# Designing a minibinder for a charged, loop-rich surface

How can a small protein grip a surface made largely of loops, where lysines, arginines and glutamates lie among aromatic rings and amides? Polar groups are already well served by water, so a binder that covers them must offer something in exchange. This is the problem posed by our target, a bacterial Type I restriction enzyme R protein N-terminal domain-containing protein.

The target sequence, possibly one domain of the full protein: MPDKEILSQMIKNSALVQLQYEYDKPLVILSEPQMPDSKATIRNIPADAVVIKVDAFRSPDDIFNGNNGECKRADYVIISVEKKCIIYIEMKRTKDGWRQIVKQLLGAQCFVKYCQEIGRGFWNEKDFLKGYKSRFISIGHTSIAKKKTRITRNTEPHHTPETAMKIDWPNYLQFNQLAGLGA

The starting minibinder, 63 residues long: NDSDYKEILVLERKFNIADPKEYKRALDLMMAISDKYGGDYFYDLEYEQEGDILYVRPILIVR

Structure prediction before any mutation:
Amino acid sequence: MPDKEILSQMIKNSALVQLQYEYDKPLVILSEPQMPDSKATIRNIPADAVVIKVDAFRSPDDIFNGNNGECKRADYVIISVEKKCIIYIEMKRTKDGWRQIVKQLLGAQCFVKYCQEIGRGFWNEKDFLKGYKSRFISIGHTSIAKKKTRITRNTEPHHTPETAMKIDWPNYLQFNQLAGLGA
Amino acid sequence: NDSDYKEILVLERKFNIADPKEYKRALDLMMAISDKYGGDYFYDLEYEQEGDILYVRPILIVR
Repeated sequence: MPDKEILSQMIKNSALVQLQYEYDKPLVILSEPQMPDSKATIRNIPADAVVIKVDAFRSPDDIFNGNNGECKRADYVIISVEKKCIIYIEMKRTKDGWRQIVKQLLGAQCFVKYCQEIGRGFWNEKDFLKGYKSRFISIGHTSIAKKKTRITRNTEPHHTPETAMKIDWPNYLQFNQLAGLGA
Repeated sequence: NDSDYKEILVLERKFNIADPKEYKRALDLMMAISDKYGGDYFYDLEYEQEGDILYVRPILIVR
């Protein structure tokens, strides 16, 4: 069974963010949970993209002690089967939480790994989401006024939570910039 | 080491996004740049908006 079909059967519609279109180009709008007037728009997203609101999934603090951050999860995950790419996104609420952001991104990665094991066990698909590229993003707002989109990159690709790409004021983001997929 | 990289603004474009034709041109430019350079860690794209004027800033990151 193709990965896209497994995802559509596994993930509830209520946990999905619907794609929108502008000039026949797909986009997705992500909201900051604590600042609902602040939004991130990711343009030219693949039409096959599945956008998951991971914070709609209940916290695992009913099971885990959480003292090492194991109950933390980032806000969004974007999966493109065609591009073989998984993007993990934390909508940052405060600047002093970098260690928290890293743990939240790691928690979202753990969620996807759990989904991989569910696909292997319950759909009998051993290669479900196997070989996908991982990309990690922190999106922040440091004031109430929109001014300038800023993107901060490490010297290494943003393929770990610790090397996440930092973005401020995200009004005109492009999928390929986040995914590290250019010509 | 922060001395390893310099940012050089390659080209700045201004768009009045209250005009739908200019808005679409801005979107098309940002998409075209991102499609060509989106994965290149020596090239980036920044945006700034002041009222209806959108500034698009391609940035070359040079070591």

Each variant is made from the best design so far, called the current lead, and compared with it. All structures, and all verdicts on whether binding rises, falls or holds steady, are computed rather than measured.

## 1. Y41E+Y47R+E48Y

Binder Tyr41 sits in a loop without a consistent partner. In the second strand, Tyr47 pairs backbones with target Thr149, rests against Thr149 and Tyr172, and hydrogen-bonds to Gln177 and the Tyr172 backbone. Its neighbour Glu48 leans on target Lys148.

Together, the replacements are predicted to diminish binding greatly. The binder can no longer be placed reliably on the target. Losing the well-connected Tyr47 ring is a plausible cause, but the three effects cannot be separated.

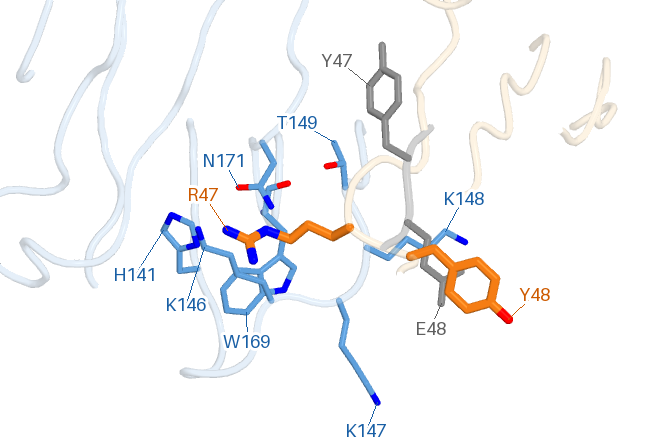
Y47R and E48Y, with old side chains in gray, new ones in orange, and target residues including Lys148, Thr149 and Trp169 in blue. The close-ups each come from a single predicted structure, whose polar contacts are dashed; the discussion ignores those that don't recur across predictions.

## 2. Y23F

This replacement removes the hydroxyl from binder Tyr23, a helix residue that hydrogen-bonds to target Glu22 and Arg43 and lies against Glu22 and the target's own Tyr23.

The change is predicted to diminish binding. Phenylalanine finds no lasting contact and the binder shifts, parting its Tyr5 from target Thr155 and its Leu27 from target Tyr172. The hydroxyl probably holds the ring in place beside its charged partners.

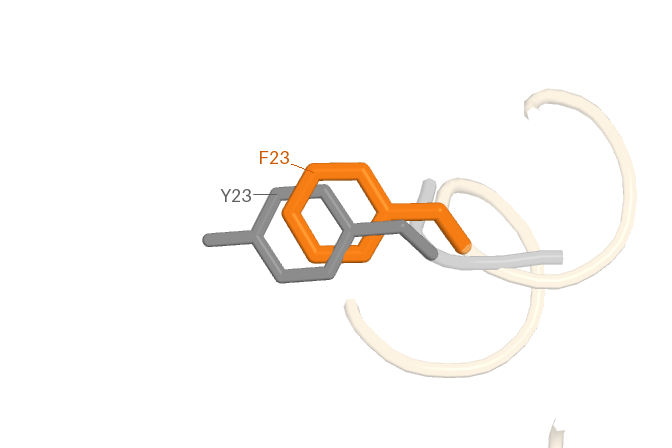
The Y23F replacement on the binder.

## 3. G39A

Binder Gly39, a loop residue that only grazes target Gly182, gains a methyl group.

This is predicted to diminish binding sharply, and no dependable bound arrangement emerges. So faint a contact does not explain the loss. The loop may need a backbone shape that suits glycine, or may lack room for a side chain.

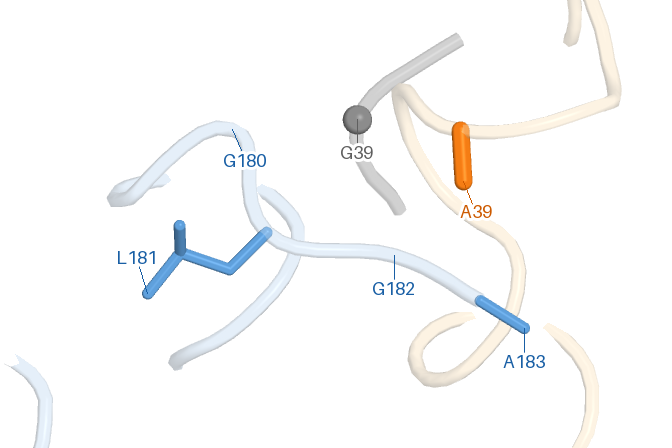
G39A beside target Gly180, Leu181, Gly182 and Ala183.

## 4. D35N

In the binder's helix, Asp35 makes a backbone-to-backbone hydrogen bond with target Ala183. Asparagine keeps its size but drops its charge.

The swap is predicted to diminish binding greatly, leaving the binder's position uncertain. Asparagine could make the same backbone bond, so that contact offers no explanation. Perhaps the negative charge matters at a site so rich in lysine and arginine.

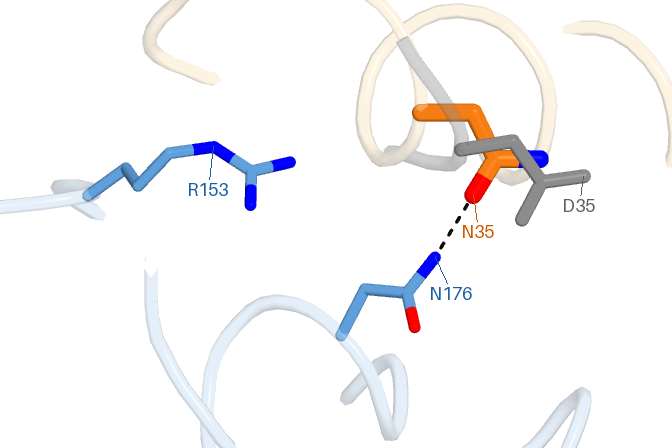
D35N with target Arg153 and Asn176.

## 5. D44I

Asp44, in the binder's second strand, forms a salt bridge with target Arg153. It becomes isoleucine, a branched hydrocarbon common in strands.

Isoleucine is predicted to diminish binding severely, and the complex has no trustworthy geometry. A likely reason is that this spot faces polar target groups, to which isoleucine offers neither charge nor side-chain hydrogen bonds.

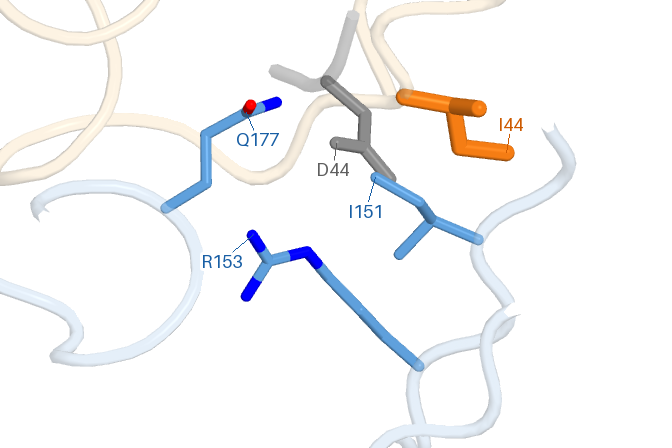
D44I with target Ile151, Arg153 and Gln177.

## 6. K24L+L27Q+E48N

On the binder's helix, Lys24 touches target Tyr23, while Leu27 nestles among target Glu22, Tyr23, Arg43 and Tyr172. Binder Glu48 contacts target Lys148 from the second strand.

This combination is predicted to diminish binding by a wide margin. No clear docking arrangement remains. Putting a polar amide where leucine met two aromatic rings may be costly, though either companion replacement could share the blame.

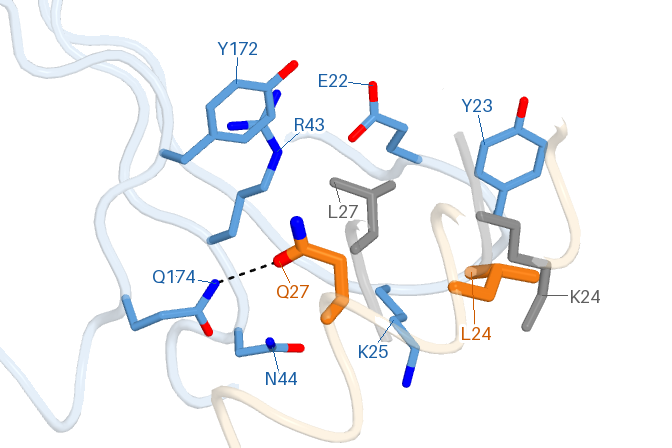
L27Q and K24L with target residues including Glu22, Tyr23, Arg43 and Tyr172.

## 7. P20E+D44T+P58H

Binder Pro20, in the helix, brushes target Tyr23. Asp44 has its salt bridge to target Arg153, and Pro58, in the binder's third strand, makes no regular contact.

The trio is predicted to boost binding, and it becomes the current lead. Glu20 now hydrogen-bonds to target Tyr23, and Thr44 exchanges the salt bridge for a hydrogen bond to target Gln177. Elsewhere, binder Met30 meets target Gln174 and binder Ile61 meets target Arg153.

Threonine branches like isoleucine but carries a hydroxyl, which may suit both the strand and its polar surroundings. Removing a proline could also steady the third strand. No single replacement can take the credit, and all three carry forward.

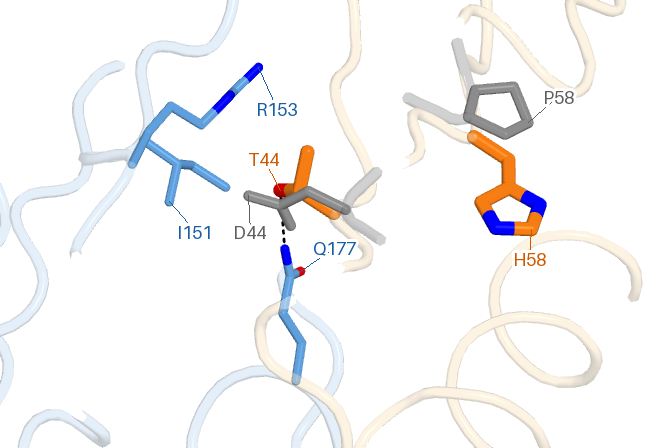
D44T and P58H with target Ile151, Arg153 and Gln177.

## 8. E20L+T44W+Q49V

Three polar binder residues become hydrophobic. Glu20 and Thr44 hydrogen-bond to target Tyr23 and Gln177, respectively. Gln49, in the second strand, pairs backbones with target Lys147 and lies against target Trp169.

The set is predicted to diminish binding greatly. Trp44 reaches target Arg153, but Leu20 only skims target Tyr23, Val49 only skims target Tyr172, and binder Met30 leaves target Gln174. A new contact between binder Glu46 and target Lys148 also appears. The added packing seems a poor trade for the lost hydrogen bonds, although each replacement's share is unknown.

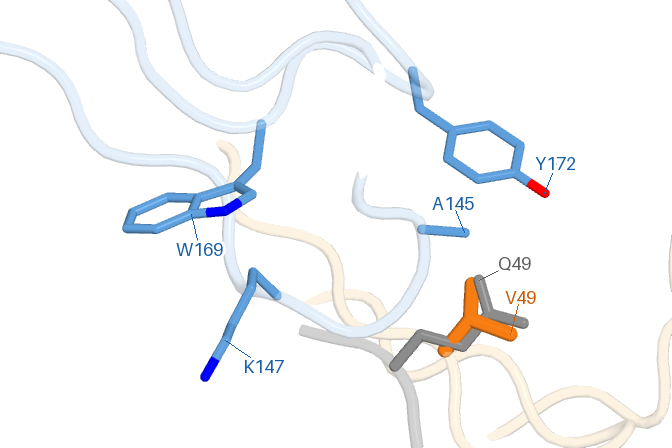
Q49V with target Ala145, Lys147, Trp169 and Tyr172.

## 9. L54K

Leu54, in the binder's third strand, rests on target Tyr172. Lysine brings a longer chain with a charged tip.

The replacement is predicted to diminish binding steeply, with no reliable placement of the binder. Leucine probably provides a nonpolar seat for the ring, where a lysine charge would be costly to bury.

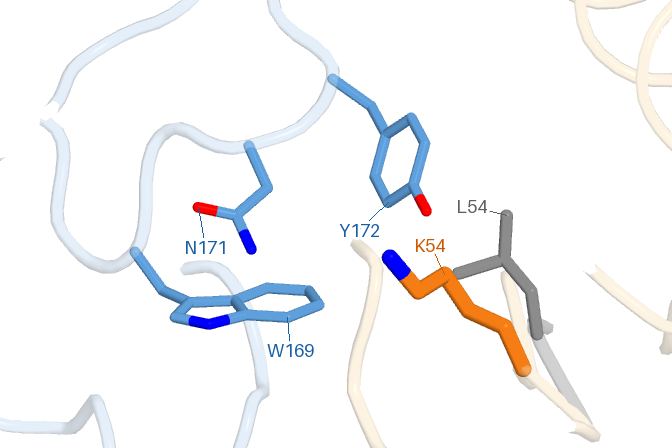
L54K with target Trp169, Asn171 and Tyr172.

## 10. D2L

Asp2, in the binder's opening loop, makes only glancing contact with target Thr155.

With leucine here, predicted binding is essentially unchanged, and the current lead stays. Leu2 settles against Thr155, while binder Thr44 loses its hydrogen bond to target Gln177. The gain and loss may offset each other.

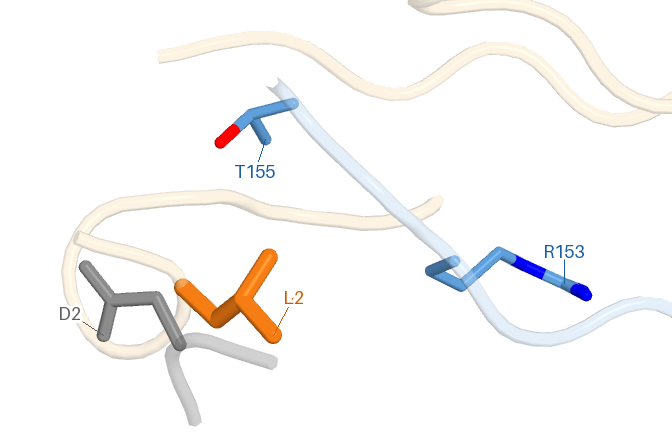
D2L with target Arg153 and Thr155.

## 11. G39I

In the current lead, Gly39 lightly touches target Gly180, Leu181 and Gly182. Isoleucine adds a branched side chain to this loop.

The addition is predicted to diminish binding greatly. Ile39 retains only a faint contact with Gly182, and the bond from binder Thr44 to target Gln177 disappears. Taken with the alanine result, this suggests a need for glycine's small size or backbone freedom.

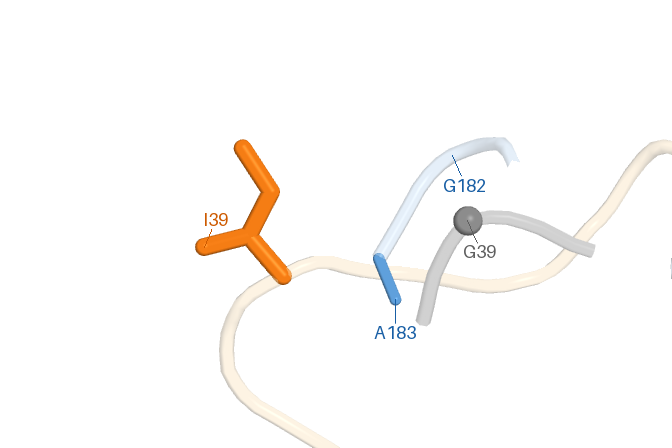
G39I with target Gly182 and Ala183.

## 12. F42R

Binder Phe42 occupies a loop and has no persistent target contact. Arginine exchanges its ring for a flexible, charged group.

This variant is predicted to boost binding and takes over as the current lead. Arg42 itself merely brushes target Thr155. However, binder Tyr23 now touches target Tyr172, and binder Arg63 hydrogen-bonds to the backbone of target Arg153. The benefit may be indirect, with a water-friendly residue letting the loop and its neighbours settle differently.

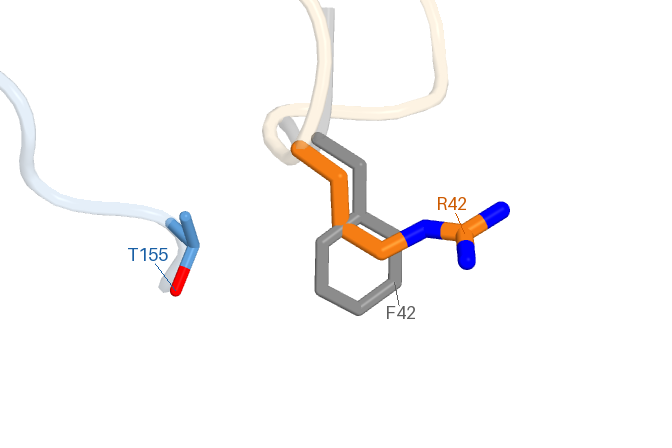
F42R with target Thr155.

## 13. E46Y

In the current lead, Glu46 of the second strand forms a salt bridge with target Arg153. Tyrosine substitutes a neutral aromatic ring.

Tyrosine is predicted to diminish binding sharply. It lies against target Thr149 and Arg150, but the salt bridge is gone, as are the contacts of binder Tyr23 with target Tyr172 and binder Tyr47 with target Trp169. The new packing apparently cannot stand in for the charge pair.

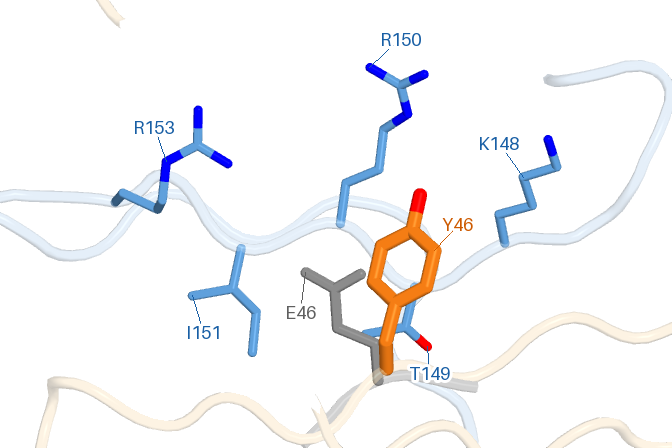
E46Y with target residues including Thr149, Arg150 and Arg153.

## 14. E46Q

The same Glu46, paired with target Arg153, now becomes glutamine, which has nearly the same shape and no charge.

Here too, the replacement is predicted to diminish binding greatly. Gln46 leans on target Lys148 instead. Binder Thr44 and Leu45 lose their hydrogen bonds to target Gln177, and binder Tyr41 parts from target His158. Since two very different neutral residues fare poorly, the negative charge is probably what counts.

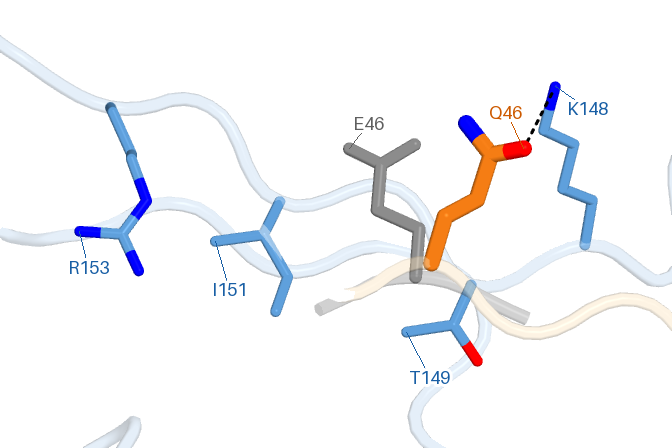
E46Q with target Lys148, Thr149, Ile151 and Arg153.

## 15. R42Y

Binder Arg42, just within reach of target Thr155, becomes tyrosine, returning a ring to the loop.

This is predicted to diminish binding, so arginine stays. Tyr42 makes fuller contact with Thr155 and binder Leu27 reaches target Glu22, but binder Arg63 loses its bond to the target's Arg153 backbone. That bond is absent with either aromatic residue at position 42, which supports an indirect role for arginine.

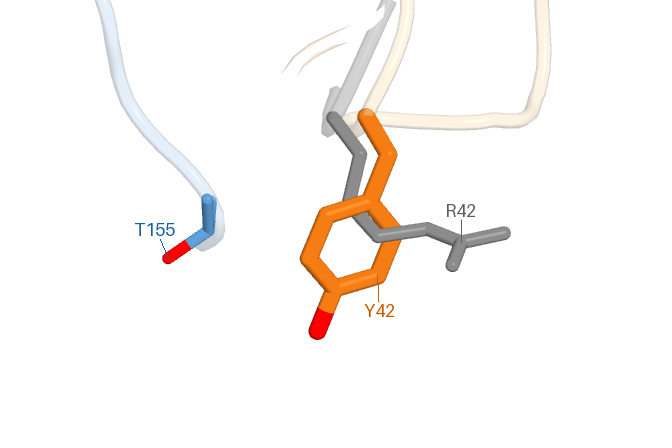
R42Y with target Thr155.

## The final design

The best design is variant 12, which carries P20E+F42R+D44T+P58H. Together these replacements are predicted to boost binding greatly over the start, and the interface is modelled with confidence.

Its sequence: NDSDYKEILVLERKFNIADEKEYKRALDLMMAISDKYGGDYRYTLEYEQEGDILYVRHILIVR

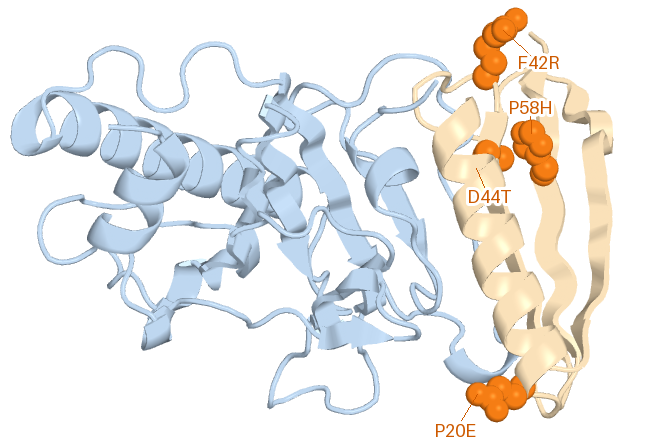
The final complex, with the target in pale blue, the binder in pale orange and the side chains of P20E+F42R+D44T+P58H as orange spheres.

## What this target wants from a binder

Along the binder's helix, the predictions favor nonpolar packing edged with hydrogen bonds. Tyrosine at 23 offers its hydroxyl to target Glu22 and Arg43, and glutamate at 20 bonds to target Tyr23. Binder Leu27 and Met30 join Leu54 of the third strand around target Tyr172.

Along the second strand, they favor a small polar residue at 44, facing target Gln177, and a negative charge at 46, facing target Arg153. Binder Tyr47 and Gln49 pair backbones with target Thr149 and Lys147 and both touch target Trp169. The evidence for positions 20, 27, 47 and 49, and for threonine at 44, comes only from combined replacements, and Met30 is untested.

Elsewhere in the binder, the predictions favor aspartate at 35, glycine at 39 and arginine over an aromatic ring at 42. They argue against removing the hydroxyl at 23, neutralizing 35 or 46, adding a side chain at 39, making 44 hydrophobic or placing lysine at 54.